Client: The target is a UPF0033 domain-containing protein: MTDAPATDRTLDCKGLLCPMPIVKLSKMIKEMASGEVVVLEATDPGAVPDVIAWSKNTGHPLIAQDQEGKVMRFWIRKA

The starting binder is a nanobody: QVQLVESGGGLVQAGGSLRLSCAASGFTFGDDLFHWYRQAPGKEREWVAAIGDDGKDTHYADSVKGRFTISRDNAKNTVYLQMNSLKPEDTAVYYCNVLAFDSKNRLSVYWGQGTQVTVSS

Here is the predicted structure of the unmutated complex.
């Protein structure tokens, strides 16, 4: 990827605290087709362990992540 | 009904230590993630630490790394936060929460009521 992974959906969770980012991710993933990718944007550092645990427990892989300033981005593919 | 009850808060001088407990009832430890959050007066709630279901996957906020240790005792249904080298800026109400996944991968979230920690200079 020259800039960022290809994405089909964007989920803006900046300013939200646990558990809201993964609550919103859980709702979004239900509407996605297998193989689609969503990028989740968050600013709560607690989102890091949340997304890791969510991906592990649901089986939807976390395929990439980065951080620019206080904004973390997580790319999740629907399995 | 799931309940989380924090305890172990109190008044302590700077440089001191406290151990917080988060006792869970109505909940079987398994596919879960526990957090400690804290909120000082007039401030937004701040993440402190997290621990995964096997007790080995631990995460800490930069402000507490090296001073705080999160742990869990699944036999006692309890999560702990050992707080060492306490500073006045650690003064806050400390909350535990749990993110629990059921057999259909549905997420449930529960919060405790909080325990006050006051660190005097």
């Amino acid at each position: 990827m020259t800039d960022a992974p290809a994405t089909d959906r964007t989920l803006d969770c900046k300013g939200l605290l646990c558990p809201m980012p993964i609550v919103k991710l859980s709702k979004m993933i239900k509407e996605m087709a297998s193989g689609e990718v969503v990028v989740l944007e968050a600013t709560d550092p607690g989102a890091v362990p949340d997304v890791i645990a969510w991906s592990k427990n649901t089986g939807h892989p976390l395929i990439a992540q980065d951080q620019e300033g206080k904004v973390m981005r997580f790319w999740i593919r629907k399995a | 009904q799931v309940q989380l009850v924090e305890s172990g808060g109190g008044l302590v001088q700077a440089g001191g230590s406290l151990r917080l407990s988060c006792a869970a009832s109505g909940f079987t430890f398994g596919d879960d993630l526990f957090h400690w959050y804290r909120q000082a007066p007039g401030k937004e709630r701040e993440w402190v630490a997290a621990i995964g279901d096997d007790g080995k996957d631990t995460h800490y906020a930069d402000s507490v790394k090296g001073r705080f240790t999160i742990s869990r005792d699944n036999a006692k249904n309890t999560v702990y936060l050992q707080m060492n080298s306490l500073k006045p800026e650690d003064t806050a109400v400390y909350y535990c929460n749990v993110l629990a996944f059921d057999s259909k991968n549905r997420l449930s979230v529960y919060w405790g009521q909080g325990t006050q920690v006051t660190v005097s200079s």

Where do they meet?

Consultant: The site spans target helix residues, including I22, P49, D50, A53, W54 and N57, and loop residues, including C18, P19 and D44. All three binder CDRs reach it, as do framework residues Y37 and W47. Numbering runs sequentially along each chain, without an antibody scheme. Every structure and binding outcome here is computed, not measured.

Client: Call the best design so far the parent. The first step combines N97->H, L99->R and N105->I in CDR3. On the target, these residues respectively graze C18, lie against C18, I22 and D50, and touch N57 and T58. Is binding better or worse?

Consultant: Far worse, by prediction, with no reliable pose. Burying arginine's charge near target I22 may be the trouble, though three simultaneous swaps prevent a firm diagnosis. The parent stays.

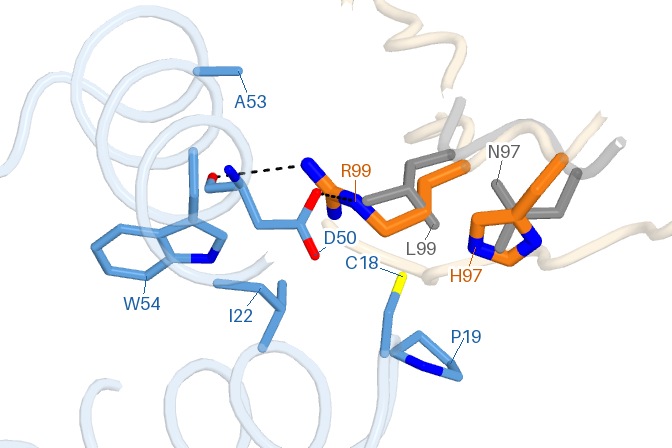
Binder swaps L99->R and N97->H, old side chains gray and new ones orange, with target residues including C18, I22 and D50 in blue. Each close-up shows one of several predicted models, with close polar atoms joined by dashes; a bond that most other predictions lack is treated as absent in the text.

Client: Binder A50, in CDR2, rests against target P49. What would you expect A50->V to do to binding?

Consultant: Probably weaken it greatly. No convincing complex emerges, which suggests that branched valine fits poorly against the proline ring. Alanine stays.

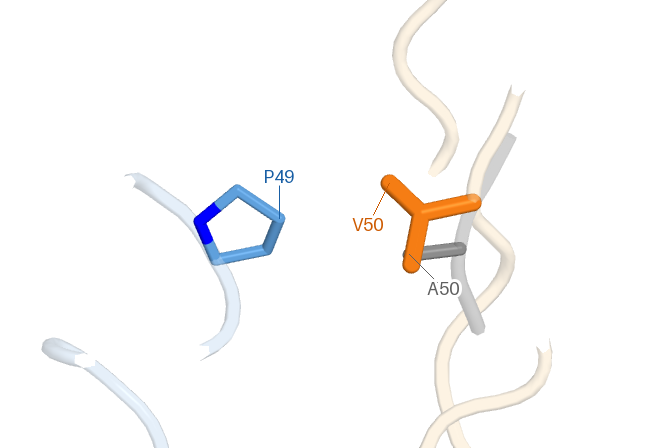
Binder swap A50->V beside target P49.

Client: Suppose D31->L, H35->K and A50->I go in together. Binder D31 brushes target N57, H35 hydrogen-bonds to target D50, and A50 meets target P49. What happens?

Consultant: Predicted binding falls sharply, and the binder's placement becomes uncertain. Isoleucine may repeat valine's problem, and lysine may miss histidine's hydrogen-bond geometry, but neither is tested alone. None is kept.

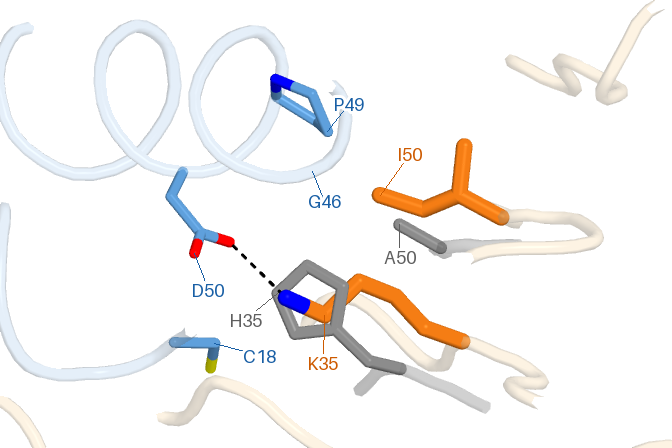
Binder swaps H35->K and A50->I near target G46, P49 and D50.

Client: F101, in the binder's CDR3, lies against target W54 and N57. Is F101->W neutral?

Consultant: No, it is predicted to be beneficial. Tryptophan keeps both contacts and adds target I22 and A53. Its larger double ring plausibly covers more of this largely nonpolar patch. This design becomes the parent.

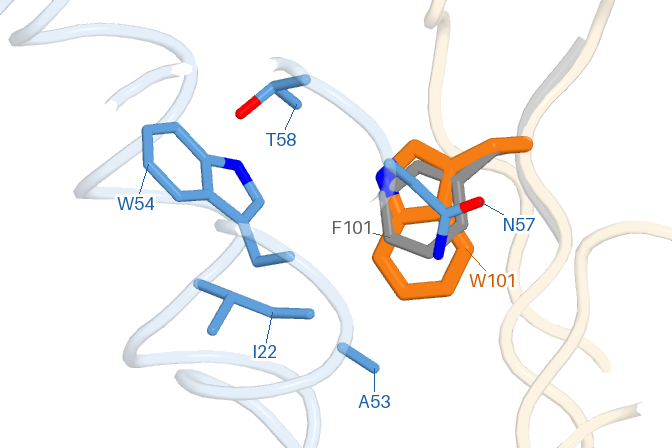
Binder swap F101->W with target I22, A53, W54 and N57.

Client: Do L99->N, W101->G and V109->Q improve recognition? Binder L99 contacts target C18, I22 and D50, W101 covers the patch just described, and V109 touches target P19.

Consultant: No, modelled recognition is much poorer, with no dependable pose. Together these swaps strip a lot of hydrophobic surface from CDR3, probably leaving too little to bury against the target. The parent stands.

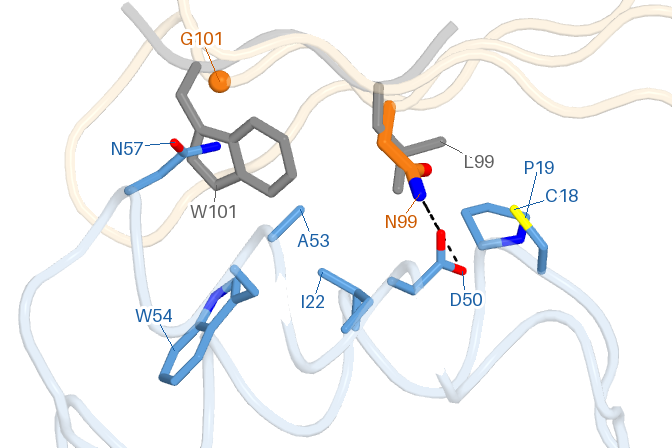
Binder swaps L99->N and W101->G near target C18, I22, D50 and W54.

Client: Is A50->L, at the binder alanine facing target P49, deleterious?

Consultant: Yes, severely so in the prediction, which again finds no trustworthy pose. Leucine branches farther from the backbone than valine, yet apparently fits no better here. It is dropped.

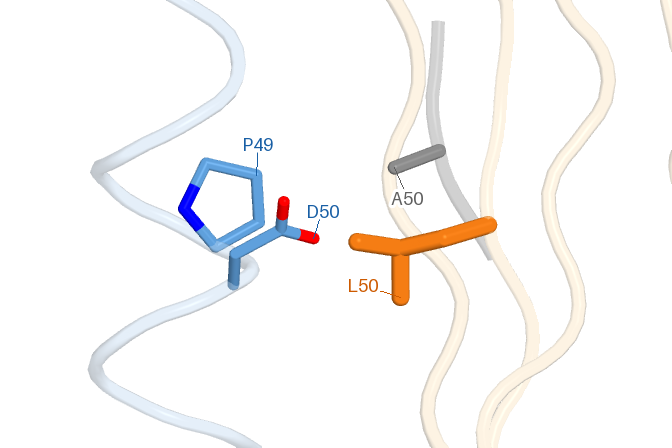
Binder swap A50->L beside target P49 and D50.

Client: Binder N97 only grazes target C18. Does N97->F leave binding better or worse than the parent's?

Consultant: Neither; predicted binding is about equal. The ring settles against target C18 and P19, and binder R45 gains a hydrogen bond to the C18 backbone. The contacts don't explain why this brings no benefit. N97 remains.

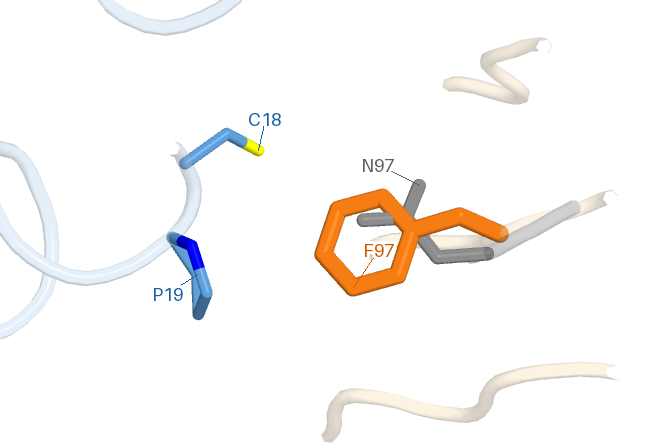
Binder swap N97->F beside target C18 and P19.

Client: H35, in the binder's CDR1, hydrogen-bonds to target D50. What should H35->R do to binding strength?

Consultant: It is expected to weaken it. Arginine forms a salt bridge with D50, but binder Y37 loses its hydrogen bond to target D44, while binder L99 and W101 lose target C18 and I22, respectively. Accommodating the longer side chain seems to cost more than the charge pair earns. Histidine stays.

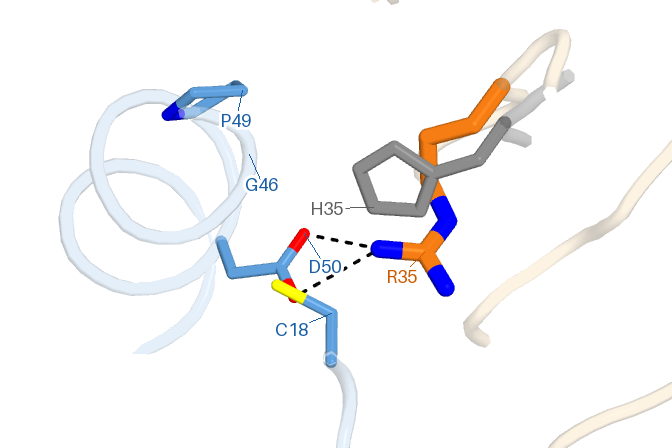
Binder swap H35->R with target C18, G46, P49 and D50.

Client: Suppose the step is L33->Q, D53->S and L99->R. Binder L33 touches target P49, D50 and A53, binder D53 forms a salt bridge with target K56, and L99 sits against target C18, I22 and D50. What follows?

Consultant: Binding is predicted to weaken drastically, with no credible pose. Making two interface leucines polar while removing a charge pair could hurt in several ways, and their shares can't be separated. The parent is unchanged.

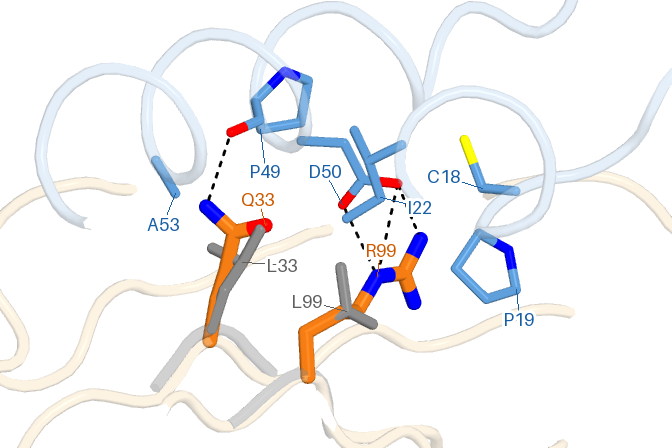
Binder swaps L99->R and L33->Q near target I22, P49, D50 and A53.

Client: Are F29->S, N105->G and V109->A neutral together? In the parent, F29 has no consistent target contact, N105 touches target T58, and V109 touches target P19.

Consultant: No, the computed effect is beneficial, and all three enter the parent. S29 still has no steady partner, G105 skims target N57 and T58, and A109 keeps P19. The contacts don't account for the gain. Smaller residues might let CDR3 settle more comfortably, but no single swap can take the credit.

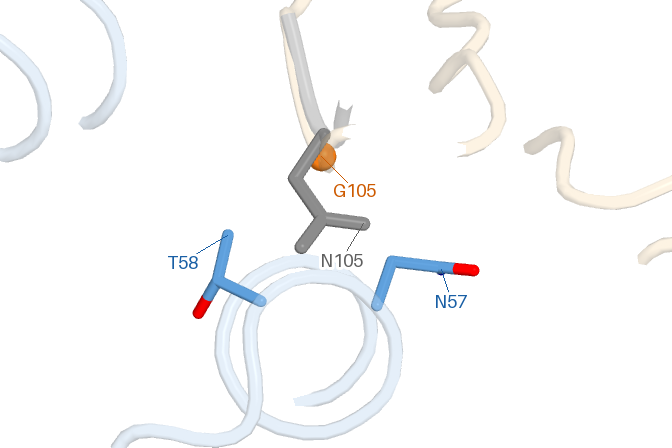
Binder swap N105->G beside target N57 and T58.

Client: Do D32->T, S103->A and R106->D improve recognition? None of these binder positions steadily touches the target.

Consultant: No; predicted recognition is essentially unaffected. The new residues make no lasting contact either, which may be why. Binder D31 gains a salt bridge to target K56 and contact with N57, and binder H35 meets target G46, without evident benefit. The swaps aren't kept.

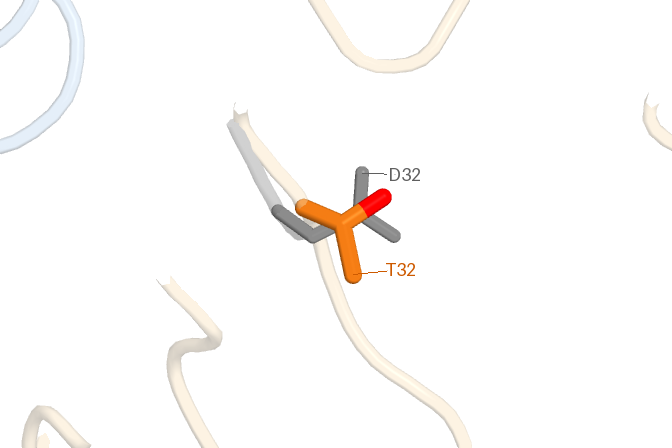
Binder swap D32->T, with no target residue close enough to draw.

Client: Is it deleterious to combine S103->A and R106->D with L107->F? Of those binder residues, only L107 has a steady partner, target I22.

Consultant: No, it is predicted to be neutral. F107 reaches target P19 and V23 as well as I22, but binder L99 loses I22. The ring may simply redistribute the packing, and the parent stays.

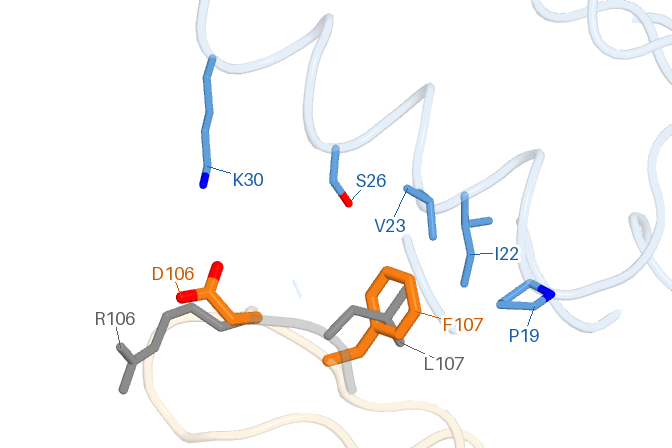
Binder swaps L107->F and R106->D with target P19, I22 and V23.

Client: L33, in the binder's CDR1, spans target P49, D50 and A53. Is binding better or worse with L33->V?

Consultant: Worse, in the model. Valine keeps only P49, and binder W101 loses target I22. New contacts elsewhere, with target L17, G46 and N57, don't compensate. Leucine's extra reach seems to matter along this helix, and it is retained.

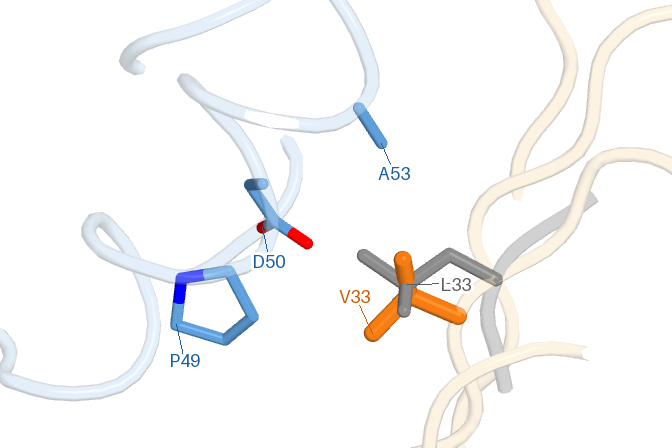
Binder swap L33->V beside target P49, D50 and A53.

Client: What would you expect from D31->E, L99->V and G105->D? Binder D31 and G105 both graze target N57, G105 also grazes T58, and L99 contacts target C18, I22 and D50.

Consultant: I'd expect weaker binding. E31 rests against N57, D105 has no stable contact, and V99 touches target P19 and I22 but gives up C18 and D50. Valine may be too short for leucine's space, though the other swaps could contribute. None carries forward.

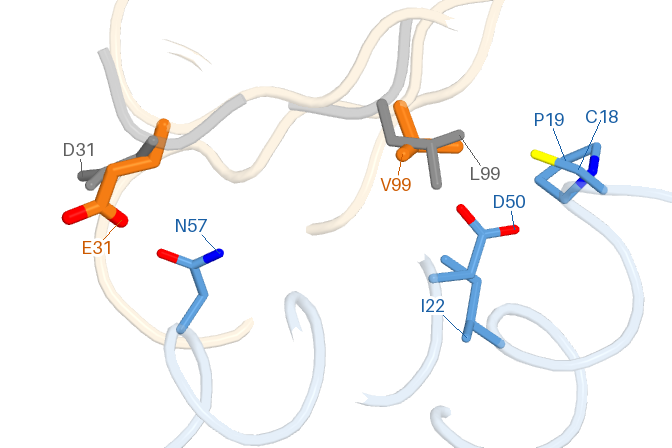
Binder swaps L99->V and D31->E with target C18, P19, I22, D50 and N57.

Client: Suppose the binder takes A50->Y, W101->Y and A109->F. Their present target partners are P49 for A50, P19 for A109, and I22, A53, W54 and N57 for W101. What happens to binding?

Consultant: It is predicted to weaken, so the parent holds. Y50 still meets P49 and F109 adds target V23, but Y101 misses I22. Binder L33 loses target D50 and binder H59 loses P49, although binder D31 engages target K56 and N57. The lost packing may outweigh the gains. Since a pose survives with tyrosine at binder position 50, size alone can't explain the earlier results there; shape may matter too.

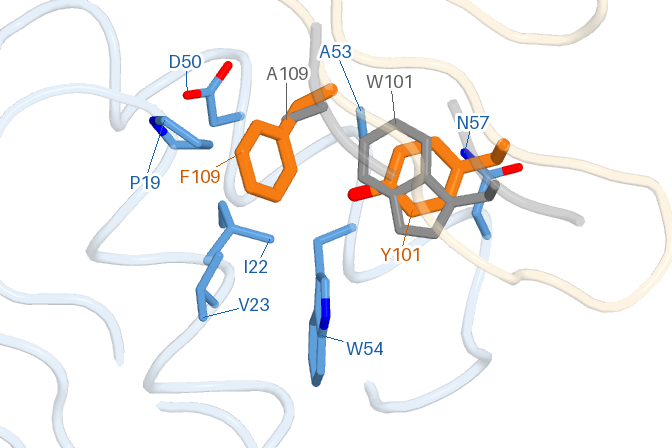
Binder swaps W101->Y and A109->F near target P19, I22, V23 and W54.

Client: Is W101->F alone neutral in this parent, where the tryptophan touches target I22, A53, W54 and N57?

Consultant: No, it is modelled as detrimental. Phenylalanine holds the other partners but loses I22, and a new contact between binder Y37 and target L17 doesn't make up for it. This supports the idea that tryptophan helps by bridging to I22. W101 stays.

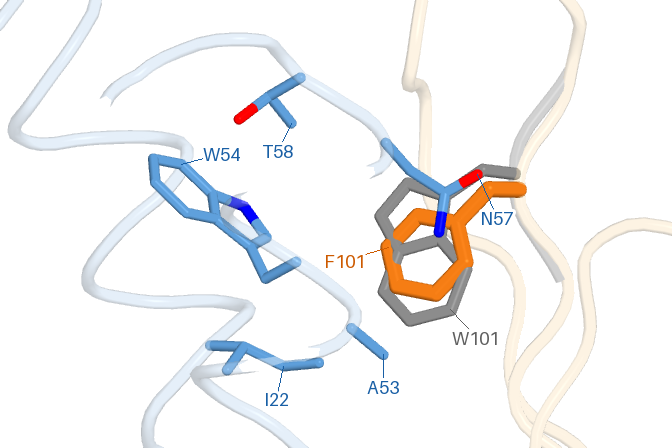
Binder swap W101->F with target I22, A53, W54 and N57.

Client: Do H59->F, L99->F and L107->M improve recognition? Binder H59 touches target P49, L99 touches target C18, I22 and D50, and L107 shares I22.

Consultant: No, predicted recognition worsens greatly. All three keep their partners, with F99 adding target P19 and M107 adding V23, yet binder W101 loses I22. A ring at position 99 may crowd the neighbouring packing, though that swap isn't isolated. The set is discarded.

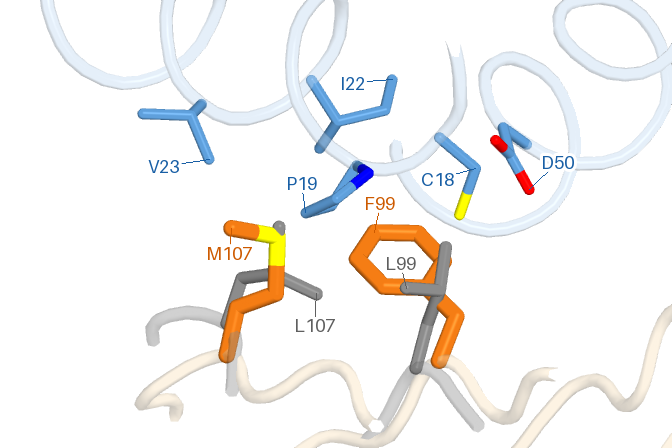
Binder swaps L99->F and L107->M near target C18, P19, I22 and V23.

Client: Are D53->R, L99->F and A109->L deleterious together? Binder D53 pairs with target K56, L99 meets target C18, I22 and D50, and A109 meets target P19.

Consultant: Yes, strongly so by prediction. R53 loses the salt bridge, L109 keeps P19, and F99 again adds P19. Binder W101 and L107 both lose I22, while binder D31 picks up target K56 and N57. Crowding in CDR3 and a positive charge near K56 are both plausible causes. The parent stays.

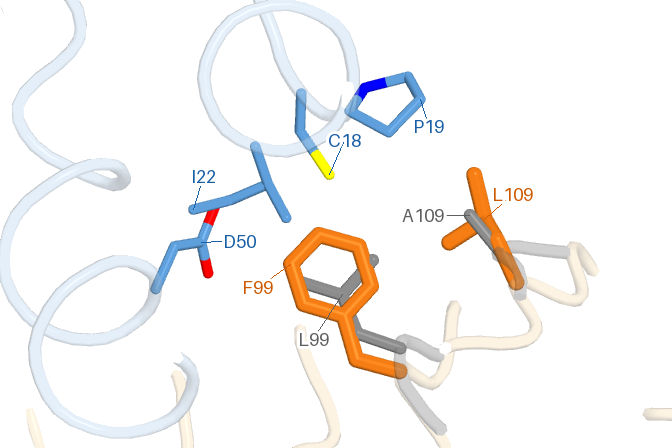
Binder swaps L99->F and A109->L with target C18, P19, I22 and D50.

Client: Which design comes out best overall?

Consultant: The one carrying F29->S, F101->W, N105->G and V109->A. Its interface is confidently modelled, and it is predicted to bind far better than the start: QVQLVESGGGLVQAGGSLRLSCAASGFTSGDDLFHWYRQAPGKEREWVAAIGDDGKDTHYADSVKGRFTISRDNAKNTVYLQMNSLKPEDTAVYYCNVLAWDSKGRLSAYWGQGTQVTVSS

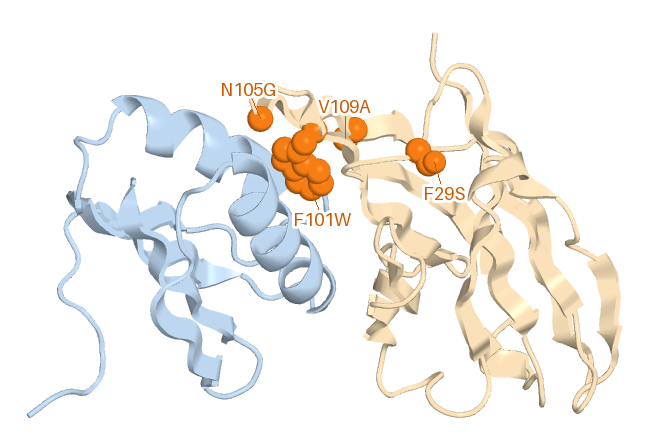
The whole final complex, with the target pale blue, the binder pale orange and side chains that differ from the start as orange spheres.

Client: So what does this target want from a binder?

Consultant: The predictions favor closely fitted hydrophobic side chains. Binder W101 bridges target I22 and the helix carrying A53, W54 and N57. Binder L33 spans target P49 to A53, while binder L99 and L107 also gather around I22. Every step replacing L99 fares worse, though always alongside other swaps. Alanine suits binder position 50, against target P49, and the small residues S29, G105 and A109 are favored as a group.

The favored design also keeps its polar pairs: binder H35 with target D50, binder Y37 with target D44, and binder D53 with target K56. Avoid enlarging binder A50, shortening L33, putting arginine at 35 or making the hydrophobic centre polar. Extra contacts alone don't promise better predicted binding, especially when they come at the cost of W101's hold on target I22.